# Designing a minibinder against bacterial single-stranded DNA-binding protein

Look first at the phenylalanine that ends the target chain, an aromatic ring at the tip of an acidic, proline-rich tail. It belongs to a bacterial single-stranded DNA-binding protein, which coats exposed DNA during replication and repair.

Here is the target: MAGVNKVILVGRLGRDPEMTYTPSGMAVCKFSIATSKKRKDGNEVTAWHRCTAFGKSGEIIGQYMSKGRELYVEGEIQYGQYEKDGITRYTTDIIVNQFTFIGGRGGGQDSSSQDDSYQNYDSGQGNSNYQNTPQQGPPPQHQMPPDDDIPF

And here is our starting minibinder: GREIYANYTLGSLEENIRLLRRIMRKARRSPEGRAFLESVFPIEDGGRRYVVLRFRRGDVTIYIMMRPVNDESPEFQELLREARRLAEEQR

In silico complex, binder last:
Amino acid sequence: MAGVNKVILVGRLGRDPEMTYTPSGMAVCKFSIATSKKRKDGNEVTAWHRCTAFGKSGEIIGQYMSKGRELYVEGEIQYGQYEKDGITRYTTDIIVNQFTFIGGRGGGQDSSSQDDSYQNYDSGQGNSNYQNTPQQGPPPQHQMPPDDDIPF
Amino acid sequence: GREIYANYTLGSLEENIRLLRRIMRKARRSPEGRAFLESVFPIEDGGRRYVVLRFRRGDVTIYIMMRPVNDESPEFQELLREARRLAEEQR
């Protein structure tokens, strides 16, 4: 049975995006989008949506977005949980598929599917303590990692 | 928390299938270390498609990022569906 997992958000960032990069150089951009609904009594209800954009989309969002700016996001919702200090914490994350800047046109660039920059190979090598260590000896056809290269 | 990334680029569909099966077997085994598969989702970067398997171990998040050569294969897609079912079972 097939289903649809699609989230569409239009809202404003509550703070500047947080940028990190994987050892292979892929951008990881984390941000939260606020959406608000004004009730009849004048009060405002705000929901915060945690979003992550990888790669080119993440780079562009991180470069052009800042606190208070509006963004259109399409993505996929992913649920998680973790335990810390005996407390189970539940998370909800939106993995960004597409985005569009709203309003300003001051040199910003929408997320088109057109890519015009470098192409980067990810070889499975990295510099972190838990990145796969390069395999010695196997030819490229034999880059199958052994079980002990999997970081869990 | 802490985030860990592992990227795999393999040259054949057969290698991608073997890797995904090994990852899933390790995820199903005894949970020493307590890493469990939390989600499976696609991403795209520079025209390249990746499949991401997100694992959780305590407050550490582990992203295994696979760049499959032929990801439209029925066998590979069935394995991805199995991986998504495993993630739902481990919640």

The binder's strands lie against the target's folded core, while its first helix and nearby strands hold the tail, down to that last residue, Phe152. Every structure and outcome we discuss is computed, and none has been tested experimentally. All edits are to the binder, and each candidate is built from, and compared with, the best design so far.

## 1. Asp45Phe and Met65Ala

Asp45, in binder strand 2, touches the target's Met26 and Gly55 and hydrogen-bonds to its Lys56 backbone. Met65, in strand 4, rests against target Met26 and Phe54.

Changing both brings a large predicted loss, and the candidate has no reliable placement on the target. We remove a polar group and shrink a hydrophobic side chain at once, so we cannot divide the blame.

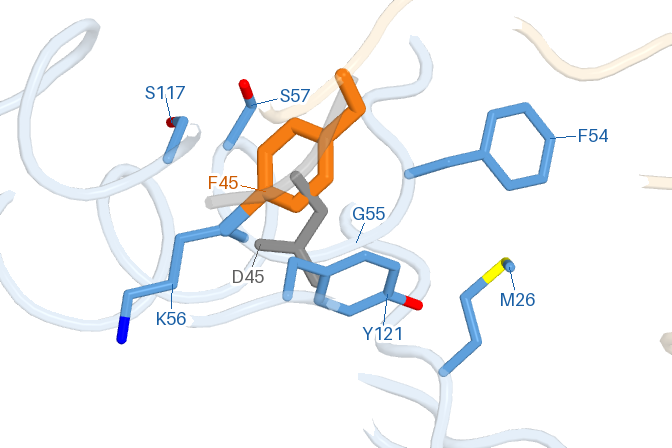
Asp45Phe near target Met26, Gly55 and Lys56, with the old side chain gray, the new one orange and target residues blue. Each close-up shows one of several predicted models, with close polar atoms joined by dashes; only those that persist from model to model count as bonds in the text.

## 2. Tyr50Asn

Tyr50, in binder strand 3, also leans on target Met26.

With asparagine here, the candidate scores far below the starting design, and its position becomes uncertain. A small amide probably cannot cover a methionine as an aromatic ring does, and it may also support the binder's own sheet less well.

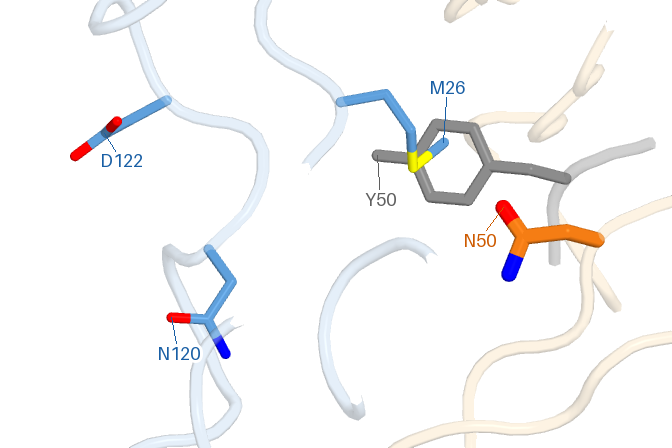
Tyr50Asn with target Met26, Asn120 and Asp122.

## 3. Arg48Gln

Arg48 lies in the same strand and has no lasting contact with the target.

The calculation rates this candidate about level with the start. Glutamine finds no regular partner either, so the positive charge seems dispensable. We leave the edit behind.

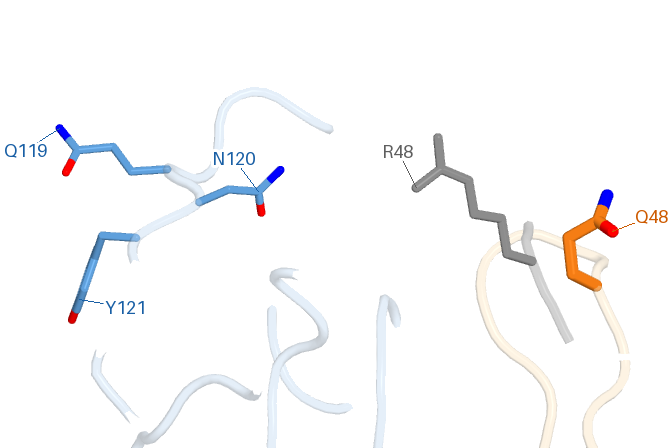
Arg48Gln with target Gln119, Asn120 and Tyr121.

## 4. Arg2Glu

Now we reverse a charge in binder strand 1, where Arg2 makes no consistent target contact.

Predicted binding is essentially unchanged. Glutamate also stays unengaged, which likely explains the tolerance. Elsewhere, binder Arg22 adds a hydrogen bond to the target's Pro146 backbone, to no evident benefit. We stay with the starting design.

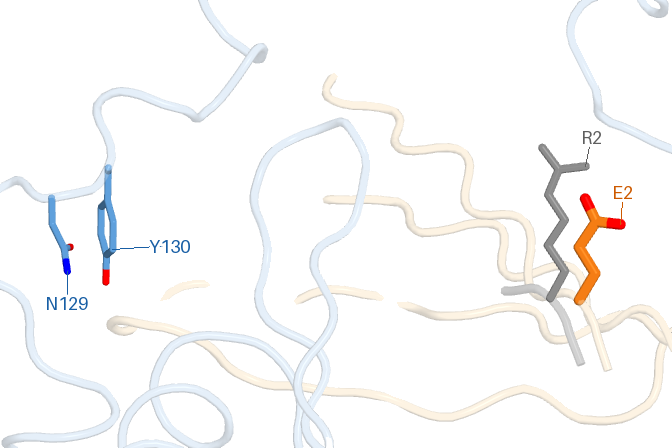
Arg2Glu with target Asn129 and Tyr130.

## 5. Ser12Thr and Met65Asn

Ser12 sits in a binder loop without a regular target partner, while Met65 contacts the target's Met26 and Phe54.

The pair is strongly disfavored by the calculation, and no dependable binding arrangement emerges. Placing a polar amide against two hydrophobic residues is a plausible cause, but the loop edit could contribute too.

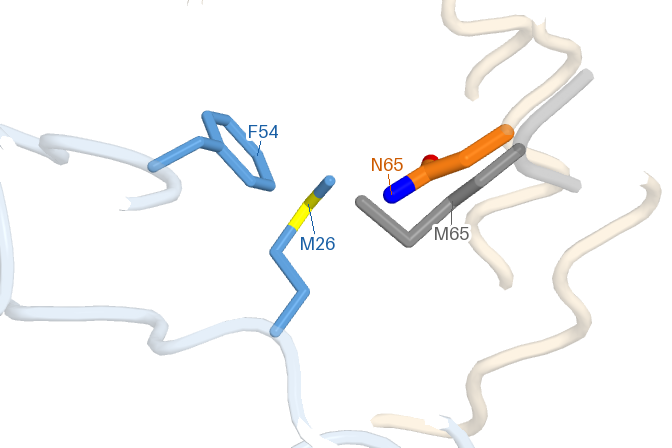
Met65Asn with target Met26 and Phe54.

## 6. Val40Ile

Val40, in binder strand 2, only grazes target Glu76 and Gln78. Isoleucine adds a single carbon.

This edit is predicted to improve binding, and we carry it forward in the new best design so far. Ile40 grazes the same residues, so its own contacts do not explain the gain. At the tail, binder Ser30 and Ile62 now touch target Phe152, while binder Lys26 gives up its hydrogen bonds to the Ile150 and Phe152 backbone. Perhaps the effect travels through the binder's own packing.

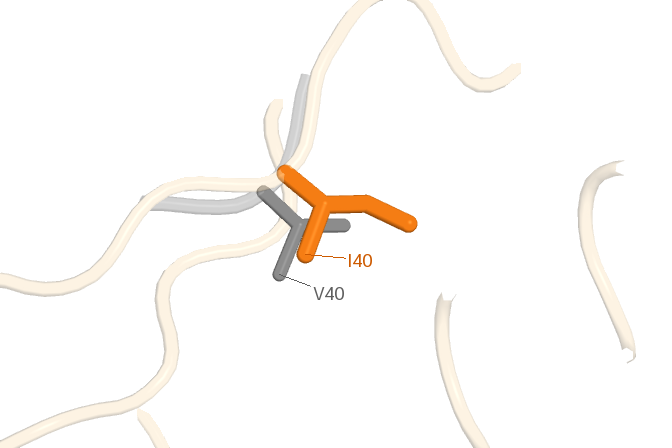
Val40Ile, with no target residue near enough to be drawn.

## 7. Asp45Phe

We return to Asp45, this time alone. It touches target Met26 and Gly55 and bonds to the Lys56 backbone.

The edit is expected to reduce affinity sharply. Phenylalanine still reaches Met26 and Gly55, but the hydrogen bond disappears, and binder Leu10 loses touch with target Gln143. A carboxylate can accept a bond from a backbone NH and this ring cannot replace it, which probably matters more than the added bulk. It may also explain part of our first candidate's loss.

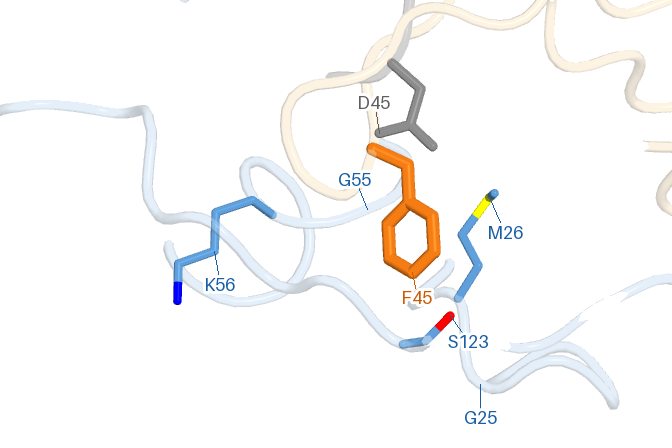
Asp45Phe with target Met26, Gly55 and Lys56.

## 8. Tyr63Glu

Tyr63, in binder strand 4, lies against target Phe54.

Glutamate here produces a large predicted loss, leaving no trustworthy picture of the complex. The likely problem is that we exchange contact between aromatic rings for a charge that is costly to shield from water.

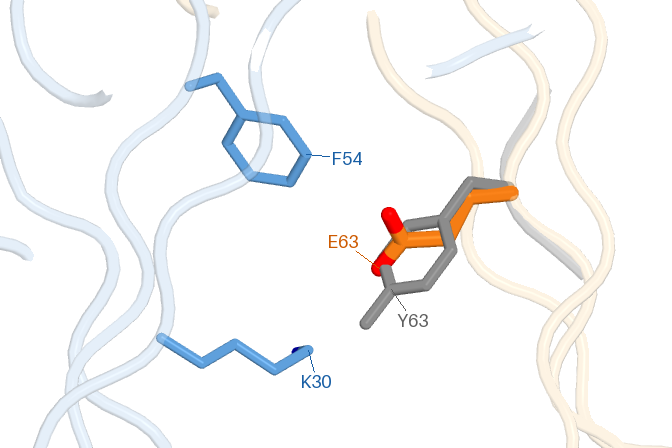
Tyr63Glu, laid onto the earlier design's pose, with target Lys30 and Phe54.

## 9. Lys26Trp

The binder's Lys26 projects from helix 1 onto target Ile150 and Phe152.

The tryptophan candidate scores below the best design so far. The ring touches the same residues, but the binder shifts. Its Arg56 gains a hydrogen bond to target Thr91, while its Ala6, Tyr8 and Leu10 lose contacts with the tail. Lysine may fit better because it is flexible and brings positive charge to an acidic stretch.

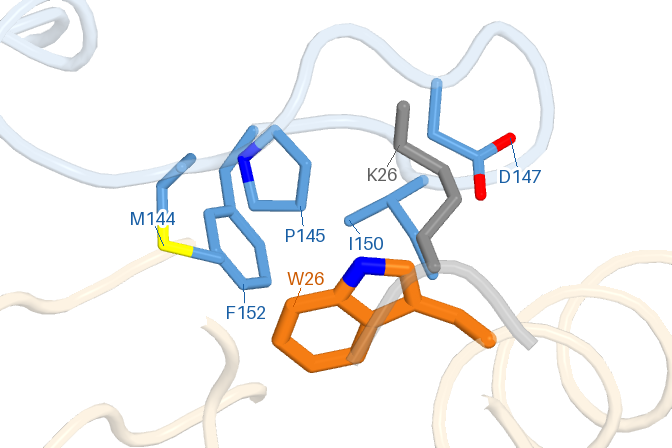
Lys26Trp, with the old binder laid onto the new pose, near target Asp147, Ile150 and Phe152.

## 10. Tyr8Met and Glu38Trp

Tyr8, in binder strand 1, touches target Pro145 and hydrogen-bonds to the Asp149 backbone. Glu38, in strand 2, lies against target Gly80 and bonds to the Gln81 backbone.

Together, the edits are predicted to impair binding. Met8 contacts target Pro145, Asp149 and Ile150, and Trp38 contacts Gln81, but both original hydrogen bonds vanish. Binder Gly58 gains a backbone bond with target Glu83, while several packing contacts elsewhere are lost. The new contacts apparently fail to compensate, though either edit could be responsible.

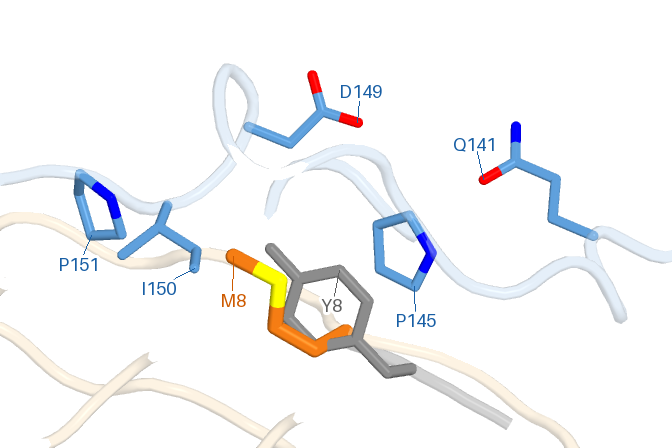
Tyr8Met with target Pro145, Asp149 and Ile150.

## 11. Tyr5Phe and Glu38His

Tyr5, in binder strand 1, covers target Thr22, Pro23 and Val28. Glu38 again starts against target Gly80, bonded to the Gln81 backbone.

This candidate falls far below the best design so far in the calculation. Phe5 loses only Pro23, and His38 keeps both the packing and the bond, while contacts along the tail reshuffle. Such modest changes do not explain so large a drop. The missing hydroxyl or the missing negative charge could matter.

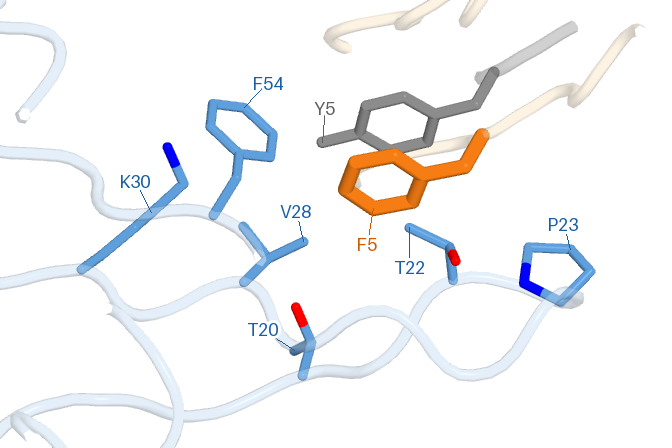
Tyr5Phe with target Thr22, Pro23 and Val28.

## 12. Arg56Glu and Met65Leu

Arg56, in binder strand 3, rests on target Tyr82, and Met65 on target Met26 and Phe54.

We get a large predicted loss. Leu65 retains methionine's partners, but Glu56 only brushes target Gln81 and Tyr82, and the binder moves, its Glu38 leaving target Gly80. Arginine's flat, positive tip generally suits an aromatic ring better than a carboxylate does. Still, leucine's branched shape could also be at fault.

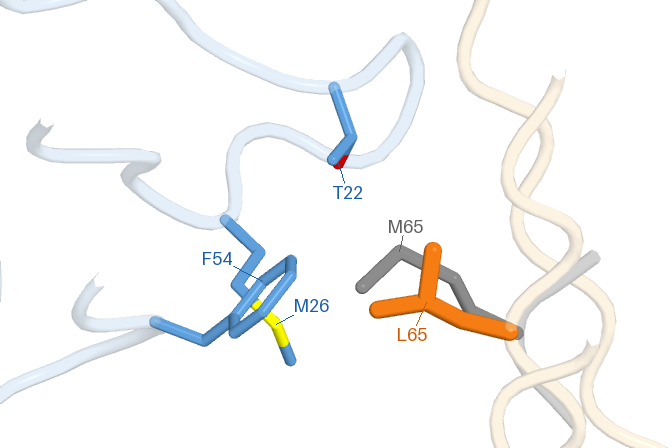
Met65Leu with target Thr22, Met26 and Phe54.

## 13. Asn7Glu

Asn7, in binder strand 1, makes only glancing contact with target Ser24 and Met26.

Glutamate is expected to enhance affinity, and joins Ile40 in the best design so far. It hydrogen-bonds to target Thr22 and Ser24. The longer side chain probably brings its carboxylate within reach of those hydroxyl groups, turning a loose contact into a specific one.

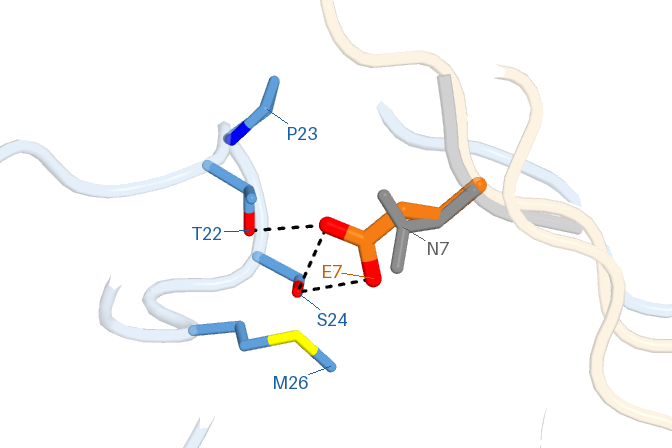
Asn7Glu with target Thr22, Ser24 and Met26.

## 14. Arg54Glu

The binder's Arg54, in strand 3, forms a salt bridge with target Asp93.

Reversing this charge is predicted to impair binding severely. Glu54 has no stable partner, and binder Tyr63 and Leu10 lose target contacts, although Tyr5 gains a hydrogen bond to target Thr20. We have likely replaced attraction to Asp93 with repulsion.

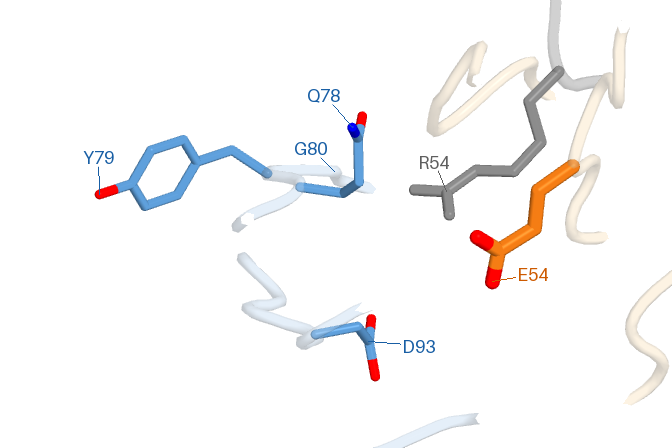
Arg54Glu with target Gln78, Tyr79 and Asp93.

## 15. Ala6Gly and Phe41Leu

Ala6, in binder strand 1, touches target Pro151. Phe41, in strand 2, spans target Phe54, Gln78 and Ile95.

The calculation heavily disfavors this combination. Gly6 loses the proline, Leu41 no longer reaches Gln78, and binder Glu7 loses its bond to target Thr22. Both edits remove packing surface, and glycine tends to loosen strands, so either could drive the result.

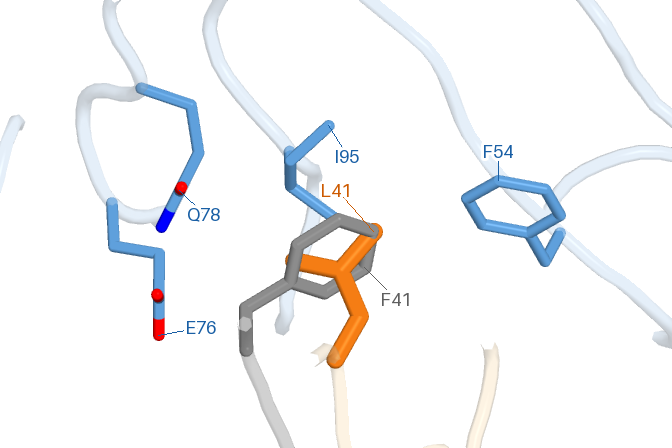
Phe41Leu with target Phe54, Gln78 and Ile95.

## 16. Leu10Phe and Pro68Leu

Both positions are in binder loops. Leu10 contacts target Gln143 and Met144, while Pro68 has no persistent target contact.

The pair yields a predicted gain, and both edits enter the best design so far. Yet Phe10 only skims those residues, and Leu68 remains unengaged. Elsewhere, binder Arg22 meets target Asp147, and binder Lys26 bonds to the Asp147 and Phe152 backbone, while binder Tyr8 and Ile62 lose some packing. The tail may be better seated, but we cannot credit either edit alone.

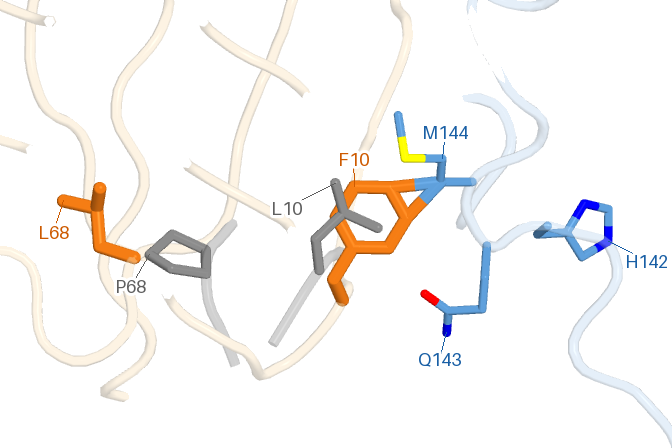
Leu10Phe and Pro68Leu, with target His142, Gln143 and Met144.

## 17. Arg54Tyr

At this point binder Arg54 both pairs with target Asp93 and hydrogen-bonds to the Tyr79 backbone.

With tyrosine, the candidate scores far below the best design so far. The ring holds no regular contact, the binder shifts, and its Glu38 leaves target Gly80. Since neutral tyrosine and acidic glutamate both fare badly, losing arginine's interactions probably matters beyond any repulsion.

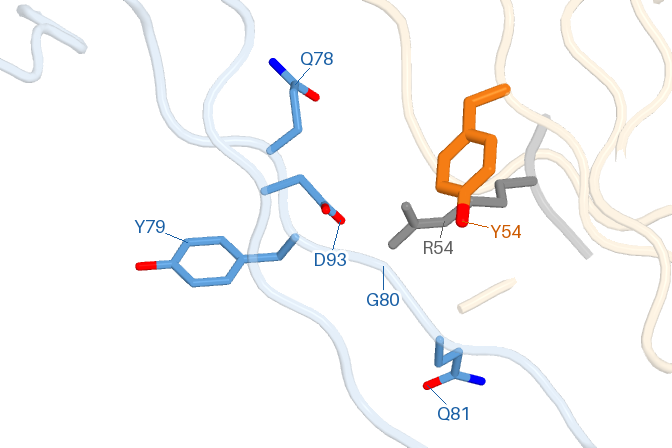
Arg54Tyr with target Gln78, Tyr79 and Asp93.

## What this target wants

The best design overall is candidate 16, carrying Asn7Glu, Leu10Phe, Val40Ile and Pro68Leu. It scores far above the start, and its interface is predicted with confidence.

Its sequence is: GREIYAEYTFGSLEENIRLLRRIMRKARRSPEGRAFLESIFPIEDGGRRYVVLRFRRGDVTIYIMMRLVNDESPEFQELLREARRLAEEQR

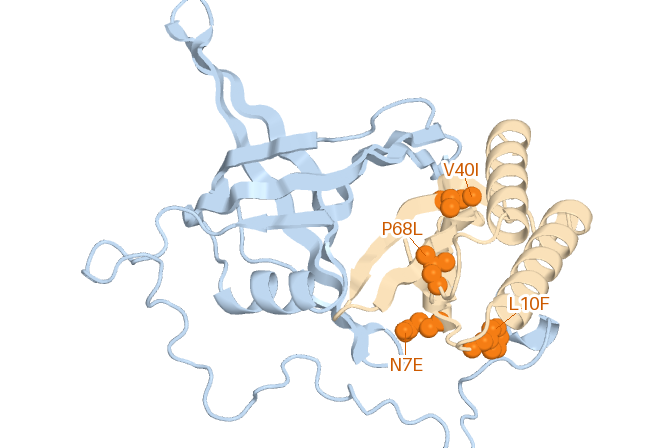
The final complex, with the target pale blue, the binder pale orange and side chains that differ from the start as orange spheres.

The predictions favor substantial hydrophobic side chains over the target's Met26 and Phe54. Binder Tyr50 and Tyr63 have the most direct support. Phe41 and Met65 share that surface, but were changed only alongside other edits.

Around this patch, the calculations favor matched polar groups on the binder: glutamate at 7 for target Thr22 and Ser24, aspartate at 45 for the Lys56 backbone, and arginine at 54 for Asp93.

For the tail, the modelled binder offers Arg22, Arg25 and Lys26 to target Asp147, and nonpolar residues such as Ala6, Ile23, Phe55 and Ile64 to Ile150, Pro151 and Phe152. Isoleucine at binder position 40 and the pairing of Phe10 with Leu68 are also favored, perhaps indirectly, while positions 2 and 48 tolerate the edits tried.

Finally, the predictions argue against putting small polar or charged groups in place of the binder's interface tyrosines at 50 and 63, removing its Arg54, or trading its Asp45 or Lys26 for a bulky ring.